Interviewer: The starting design is a 70-residue minibinder: MTEYERLRFILEALEFMLRIAEEHAGLSPESRRNLRRVFERVRDELRRRYGGEIDEATERLFEAIEELLR

Its target is the probable flagellum biosynthesis repressor protein FlbT 1 from Bradyrhizobium diazoefficiens: MALKVELKPHERIIVGNSVITNTDQRARLLIDGENVPILRERDILTPETANTPAKLVYLAVQLMYISPDPQTQHGTYFNLVRDIVTAVPSSWPIIEAINNNILNGDLYRALKDARKLIAYEEKLRGQYEATHPKAEADKDDVSTAA

Structure prediction before any mutation:
């Protein structure tokens, strides 16, 4: 199925192994191909911005999605999700969905589910901070805050 | 990475997911069916491509995953 993509002026998008940068007018594209990764710039995480466990999972899935050889990320991905589920068992349904999509080869959907994991992580962090004000003070001393 | 190593990683991911599921809340019926389907596909492909060249560690993975899927 062809994918319709609308680009704002100067918006960048990854298509396959290429970066397309739109110019000064809004553009509509129809991208027709099989297994071509498409990722908007706003949805890209880098090693520098992936500073929480859920963001690192997203980054690993992102690298699987855009890489011609995604299996190089499998070990990293599974180590990360093991640590998350061990620490936060309630994350399991989200991680179950991500893993099913990875195993089915639906990396685009796996990436969308990984964003849900990030949102869940942020929700849990907010709930923890609301009930543990002392933890907020301790967090200010740690550079790994989410 | 060889095709053997790629298929082996998928098996390791399956075993991992099944063991974590056993520790927490189990799998949804749909997930269990999906994991079984993926396992059977990968196992059959490994046997088709490599036959008697499959090492003992991989055969143990087959057995472990089969047990977890029962």
């Amino acid at each position: 199925m062809a994918l319709k993509v609308e680009l704002k002026p100067h918006e960048r998008i990854i298509v396959g192994n290429s970066v397309i940068t739109n110019t000064d007018q809004r553009a509509r594209l129809l991208i027709d191909g099989e297994n071509v990764p498409i990722l908007r710039e706003r949805d890209i995480l880098t090693p520098e911005t992936a500073n929480t466990p859920a963001k690192l999972v997203y980054l690993a899935v992102q690298l699987m999605y855009i890489s011609p050889d995604p299996q190089t990320q499998h070990g990293t991905y599974f180590n990360l999700v093991r640590d998350i589920v061990t620490a936060v068992p309630s994350s399991w349904p989200i991680i179950e969905a991500i893993n099913n999509n990875i195993l089915n080869g639906d990396l685009y959907r796996a990436l969308k589910d990984a964003r849900k994991l990030i949102a869940y992580e942020e929700k849990l962090r907010g709930q923890y901070e609301a009930t543990h004000p002392k933890a907020e003070a301790d967090k200010d001393d740690v550079s790994t805050a989410a | 990475m060889t095709e053997y190593e790629r298929l082996r990683f998928i098996l390791e991911a399956l075993e991992f997911m099944l063991r974590i599921a056993e520790e927490h809340a189990g799998l949804s019926p749909e997930s269990r069916r999906n994991l079984r389907r993926v396992f059977e596909r990968v196992r059959d492909e490994l046997r088709r491509r490599y036959g008697g060249e499959i090492d003992e560690a991989t055969e143990r993975l087959f057995e472990a995953i089969e047990e977890l899927l029962r």

How does the binder sit on it?

Designer: The model cannot place this helical binder on the target with any certainty. All the structures and outcomes we discuss are computed predictions, untested by experiment.

Interviewer: With the starting design as the current lead, what does the binder mutant Phe9→Arg + Met17→Asn + Leu27→Pro do?

Designer: Predicted binding is unchanged. Two hydrophobic side chains on the first helix turn polar, and the loop after it gains a rigid proline, but the binder still has no dependable position.

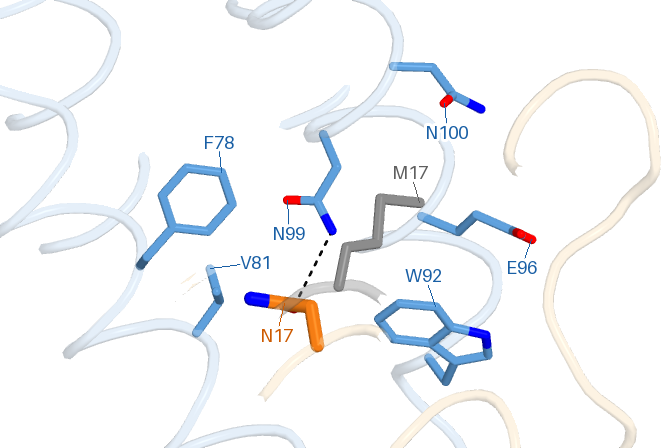
Met17→Asn near target Phe78, Trp92 and Asn99, with the old side chain gray, the new one orange and target residues blue. Dashes in these pictures mark polar contacts in a single prediction; the text goes by what most predictions agree on, which may be fewer bonds.

Interviewer: What about Ala13→Trp + Ser31→Gln?

Designer: It is equally poor by the score. A bulky ring on the first helix and a longer polar group on the second leave the docking unresolved.

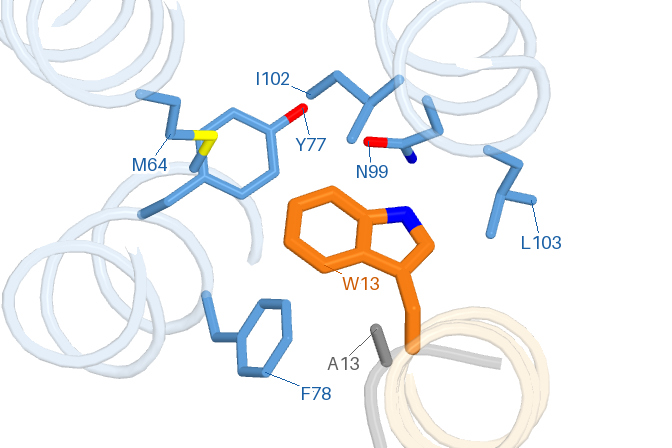
Ala13→Trp with target Tyr77, Phe78 and Leu103.

Interviewer: And Ala21→Met + Asn34→Thr?

Designer: Predicted affinity stays put. The first helix gains a flexible hydrophobic side chain and the second trades an amide for a hydroxyl, without a credible interface emerging.

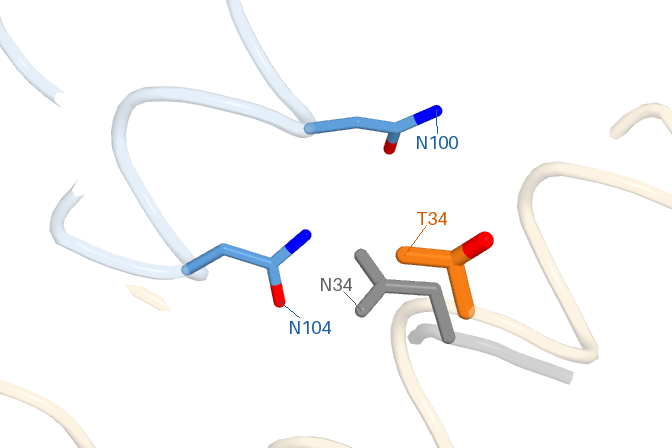
Asn34→Thr beside target Asn100 and Asn104.

Interviewer: How does Met1→Thr + Arg6→Tyr + Ile20→Met fare?

Designer: There is no predicted gain or loss. These alter the binder's amino terminus and both ends of its first helix, removing a positive charge, and its placement remains uncertain.

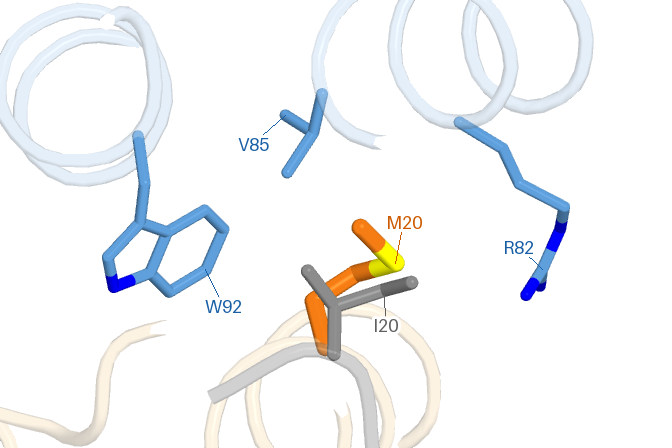
Ile20→Met with target Arg82, Val85 and Trp92.

Interviewer: What does Ser31→Tyr do?

Designer: It leaves predicted binding where it was. Tyrosine offers more surface on the second helix, but no trustworthy contacts follow.

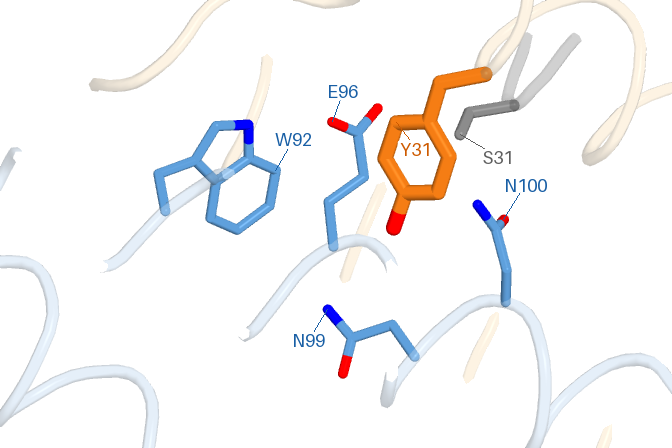
Ser31→Tyr near target Trp92, Glu96 and Asn100.

Interviewer: And Phe16→Gln?

Designer: By the score, it ties with the current lead. A polar amide replaces an aromatic ring on the first helix, and neither version docks convincingly.

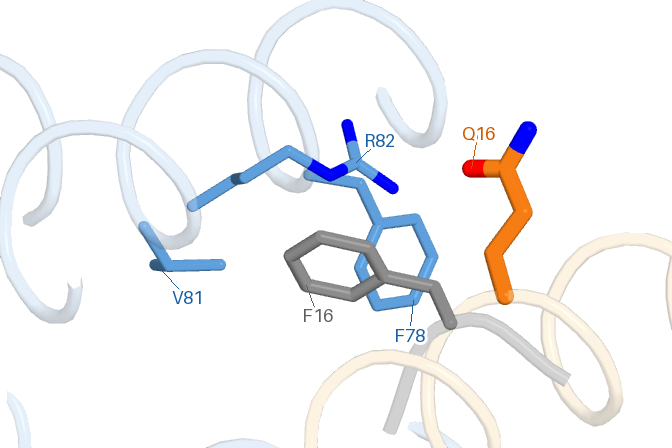
Phe16→Gln with target Phe78, Val81 and Arg82.

Interviewer: What happens with Arg6→Asn + Arg37→Gln?

Designer: Predicted affinity is unchanged. Taking a positive charge off each of the first two helices does not settle the binder on a site.

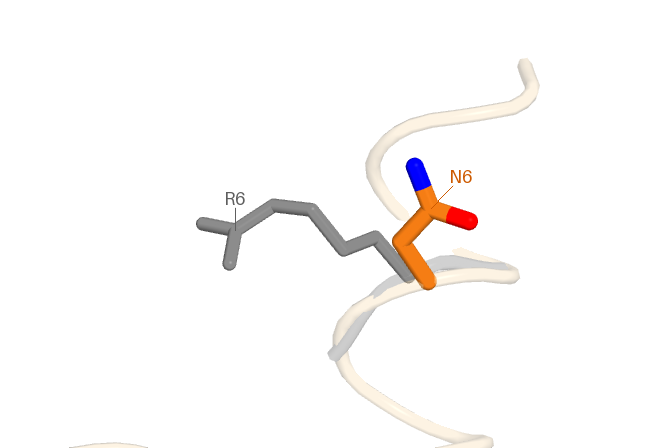
Arg6→Asn, with the old binder overlaid on the new pose and no target residue near enough to draw.

Interviewer: How about Leu35→Ser + Arg41→Trp?

Designer: Modelled binding is just as poor. The second helix loses a hydrophobic group in one place and gains one in another, with no reliable complex to interpret.

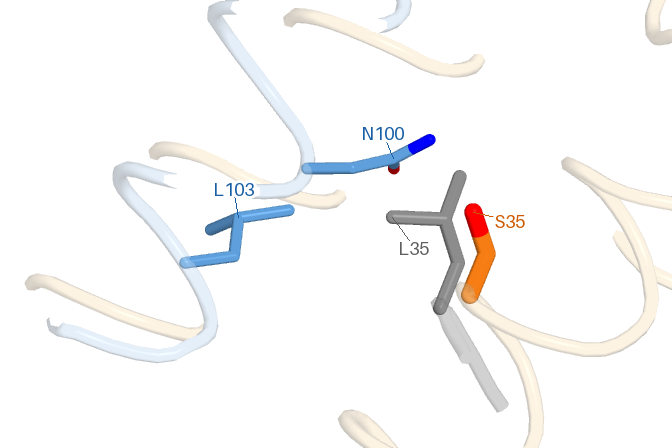
Leu35→Ser beside target Asn100 and Leu103.

Interviewer: What does Leu27→Pro do alone?

Designer: It makes no difference to predicted binding. Proline restricts the loop's backbone, but the binder's position stays in doubt.

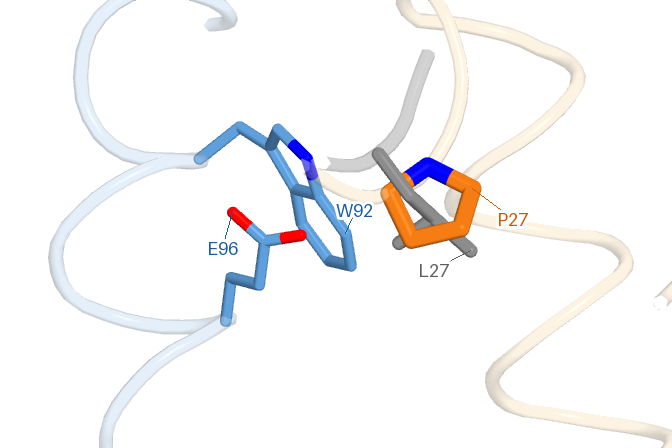
Leu27→Pro with target Trp92 and Glu96.

Interviewer: And Ala13→Ser alone?

Designer: It is level by the score, so the starting design remains the current lead. An added hydroxyl on the first helix is not enough to define an interface.

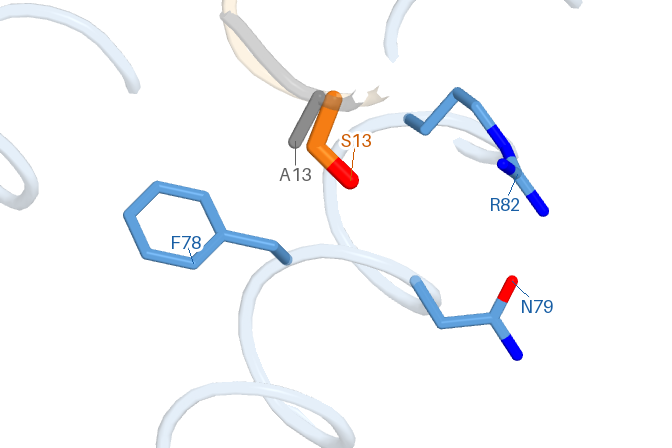
Ala13→Ser near target Phe78, Asn79 and Arg82, with the old binder overlaid on the new pose.

Interviewer: What about Ala13→Ser + Met17→Asn + Leu27→Pro?

Designer: Predicted binding is greatly improved, and this mutant becomes the current lead. The binder now takes a well-defined position against the target's helices. Its Ser13 hydrogen-bonds to target His74 and rests against both that residue and Phe78. One turn along, its Asn17 hydrogen-bonds to target Asn99 and lies against Phe78 and Leu103. Binder Pro27 only grazes target Glu96.

Compact polar side chains plausibly let the helix lie close while hydrogen bonds fix its orientation. No single mutation earns the credit, though: the serine and proline each do nothing alone, and the asparagine has appeared only in combinations.

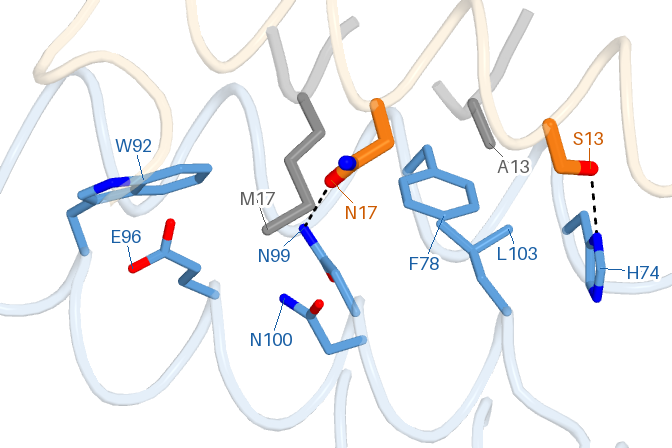
Met17→Asn and Ala13→Ser with target His74, Phe78, Asn99 and Leu103.

Interviewer: On that background, what does Phe9→Arg do?

Designer: Predicted affinity decreases sharply. Binder Phe9, on the first helix, only brushes target Gln71 and His74, yet with arginine the whole pose becomes unreliable. Such light contacts do not explain so large an effect.

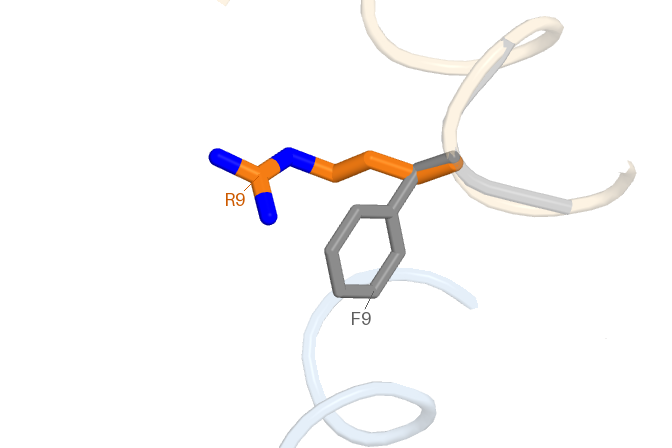
Phe9→Arg, with the old binder overlaid on the new pose and no target residue within drawing range.

Interviewer: And Arg6→Asn?

Designer: That is a large predicted loss, so the current lead stands. Binder Arg6 leans on target Gln71, and with asparagine the model no longer finds a firm placement. The shorter, neutral side chain may lack the reach or charge that supports this end of the helix.

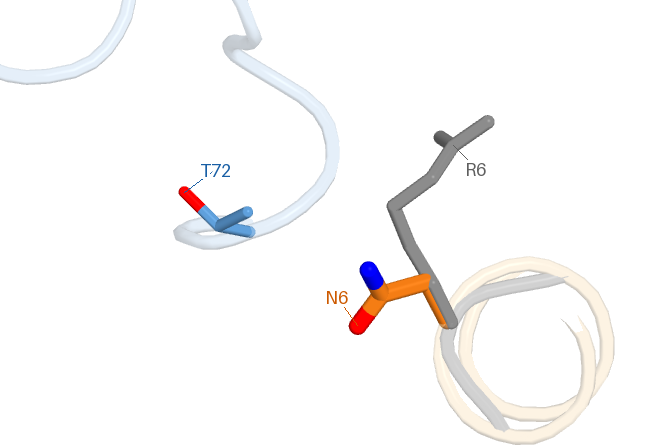
Arg6→Asn near target Thr72, with the old binder overlaid on the new pose.

Interviewer: How does Phe9→Tyr + Ser28→Asn fare?

Designer: It is superior by the score, and both mutations enter the current lead. Binder Tyr9 sits against target Gln71, which phenylalanine hardly reached. In the binder's loop, position 28 keeps its backbone hydrogen bond to target Glu96, and the asparagine side chain adds its own, an amide being a good donor to a carboxylate. Either change could contribute, and this mutant does not separate them.

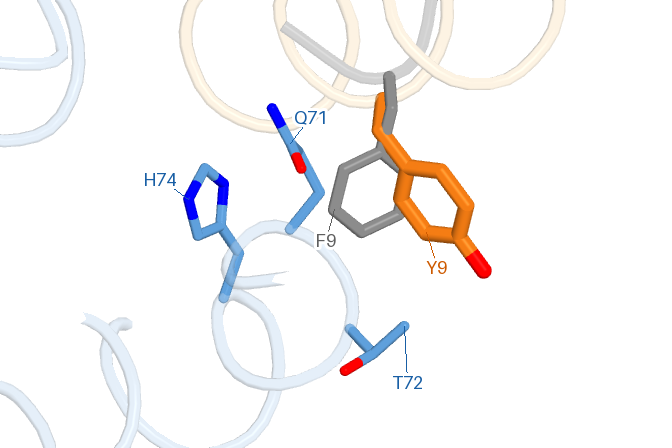
Phe9→Tyr with target Gln71, Thr72 and His74.

Interviewer: What happens with Asn17→Gln?

Designer: Predicted binding is strongly reduced. Binder Asn17 hydrogen-bonds to target Asn99 while nestling against Phe78 and Leu103, whereas the glutamine mutant cannot be placed reliably. The amide is the same but extends one methylene farther, which suggests that length matters here.

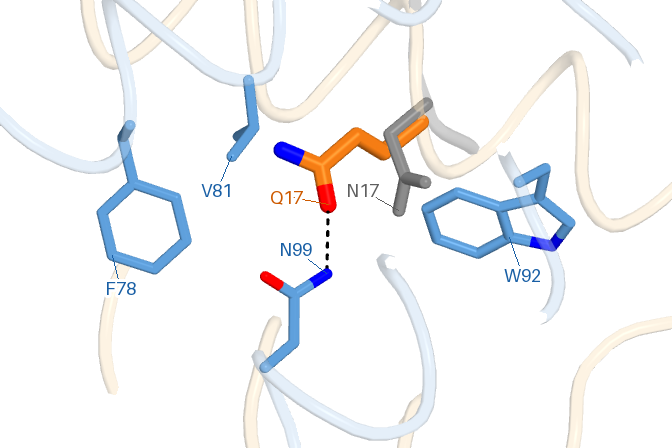
Asn17→Gln near target Phe78, Trp92 and Asn99, with the old binder overlaid on the new pose.

Interviewer: And Phe16→Gln + Asn17→Gln + Ser31→Thr?

Designer: This mutant is far inferior by the score. Binder Phe16 covers target Phe78, Asn79 and Arg82, while Gln16 retains only Phe78. Binder Gln17 still touches target Asn99, but leaves Phe78 and Leu103 and hydrogen-bonds to Asn100 instead. Binder Thr31 keeps serine's contacts with target Glu96 but drops the hydrogen bond to Asn100.

The binder also seems to shift. Its Met1 and Tyr9 meet target Pro70, and its Ser13 gains a backbone hydrogen bond to target His74. Meanwhile Tyr9 leaves target Gln71, binder His24 leaves target Trp92, and binder Asn28 loses its side-chain bond to Glu96. Since Asn17→Gln alone is so costly, the other mutations' share is unclear.

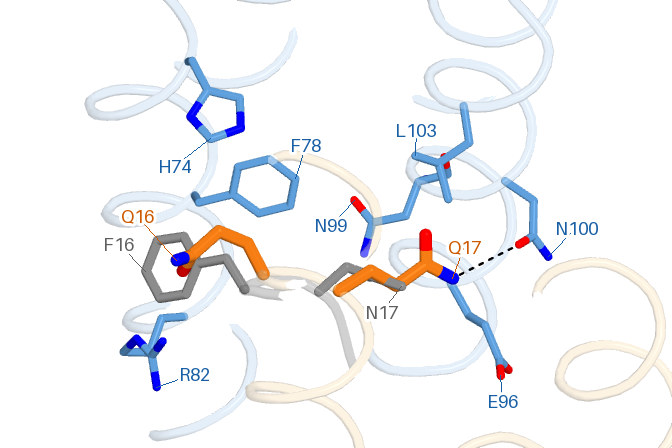
Asn17→Gln and Phe16→Gln with target Phe78, Arg82, Asn99 and Asn100.

Interviewer: What does Tyr9→Arg do?

Designer: Predicted affinity increases, making this the current lead. Binder Arg9 keeps the packing against target Gln71 and adds a hydrogen bond to its backbone, a natural role for a long side chain tipped with donors. Binder Leu14 also comes into contact with target Leu103.

Arginine here brought a large predicted loss earlier, and that mutant differs from this one only in having Ser28 in place of Asn28. I infer that the loop's extra hold on target Glu96 helps maintain a pose in which arginine is useful.

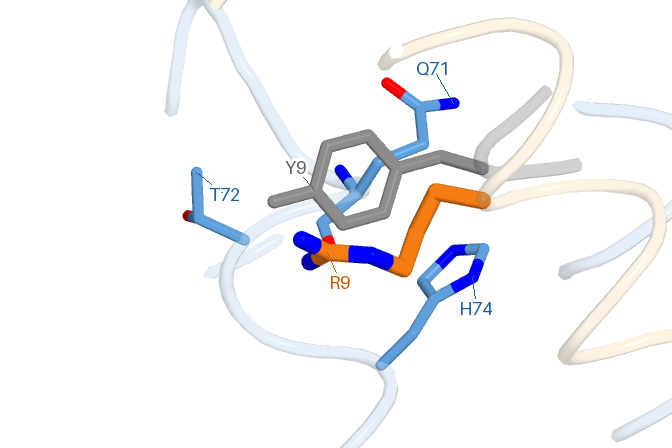
Tyr9→Arg beside target Gln71, Thr72 and His74.

Interviewer: How about Asn17→Glu + Ser31→Thr?

Designer: A large predicted loss follows, and neither mutation is kept. In the current lead, Asn17 hydrogen-bonds to target Asn99, and Ser31 to target Glu96 and Asn100; the mutant has no dependable arrangement. Glutamate adds length and charge near the target's hydrophobic Leu103, which may be unfavorable, but threonine's branching could also play a part.

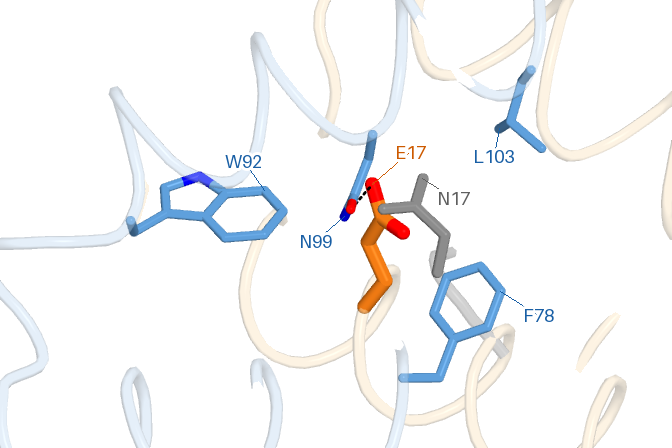
Asn17→Glu with target Phe78, Trp92, Asn99 and Leu103.

Interviewer: And Asn17→Gln + Asn28→Ser?

Designer: Predicted binding is much reduced. Binder Gln17 keeps a hydrogen bond to target Asn99, but its packing moves from Leu103 toward Trp92 and Glu96. Binder Ser28 retains only the backbone bond to Glu96.

Elsewhere, binder Arg6 gains a salt bridge to target Asp69 and a hydrogen bond to Gln71, and binder Phe16 reaches target Val81. However, binder Arg9, Leu14 and Ile20 lose their packing against target Gln71, Leu103 and Arg82, respectively. The new contacts apparently cannot make up for the disturbed fit.

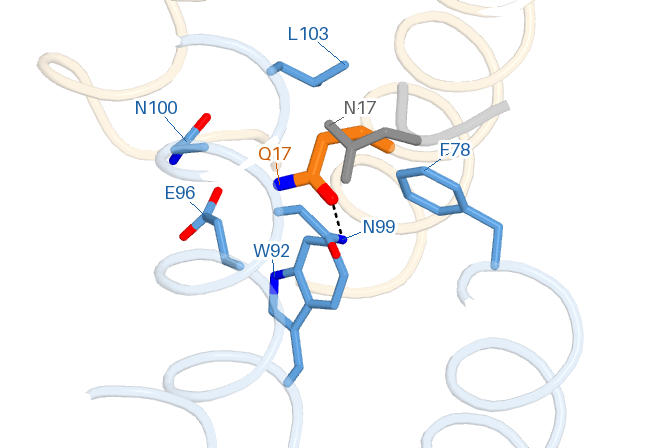
Asn17→Gln with target Trp92, Glu96, Asn99 and Leu103.

Interviewer: Which design is best overall?

Designer: The one carrying Phe9→Arg + Ala13→Ser + Met17→Asn + Leu27→Pro + Ser28→Asn. It is far superior to the start by the score, and its interface is predicted with confidence.

Its sequence is: MTEYERLRRILESLEFNLRIAEEHAGPNPESRRNLRRVFERVRDELRRRYGGEIDEATERLFEAIEELLR

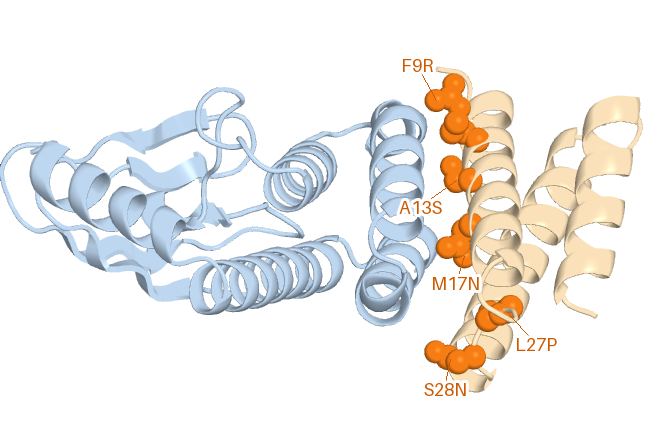
The whole final complex, with the target pale blue, the binder pale orange and side chains that differ from the start as orange spheres.

Interviewer: What does this target want from a binder?

Designer: The predictions favor compact hydrogen-bonding side chains in the middle of the first helix: Ser13 for target His74, and Asn17 for target Asn99. They arrive together with the loop's Pro27, whose own role is uncertain. Near target Gln71, they favor long arginines at binder positions 6 and 9, the latter when Asn28 is present. Binder Asn28 and Ser31 supply donors to target Glu96, while Ser31 and Asn34 bond to target Asn100.

Packing surrounds these bonds, though its individual contributions are not isolated. Binder Phe16 meets target Phe78 and Arg82; binder Ile20, Ala21 and His24 gather around target Trp92; and binder Leu14, Leu35 and Val38 cover target Leu103.

The predictions argue against shortening binder Arg6 to asparagine, pairing Arg9 with Ser28, or lengthening Asn17 to glutamine or, less certainly, glutamate. They favor judging polar residues together, since the same side chain can bring a predicted loss in one background and a gain in another.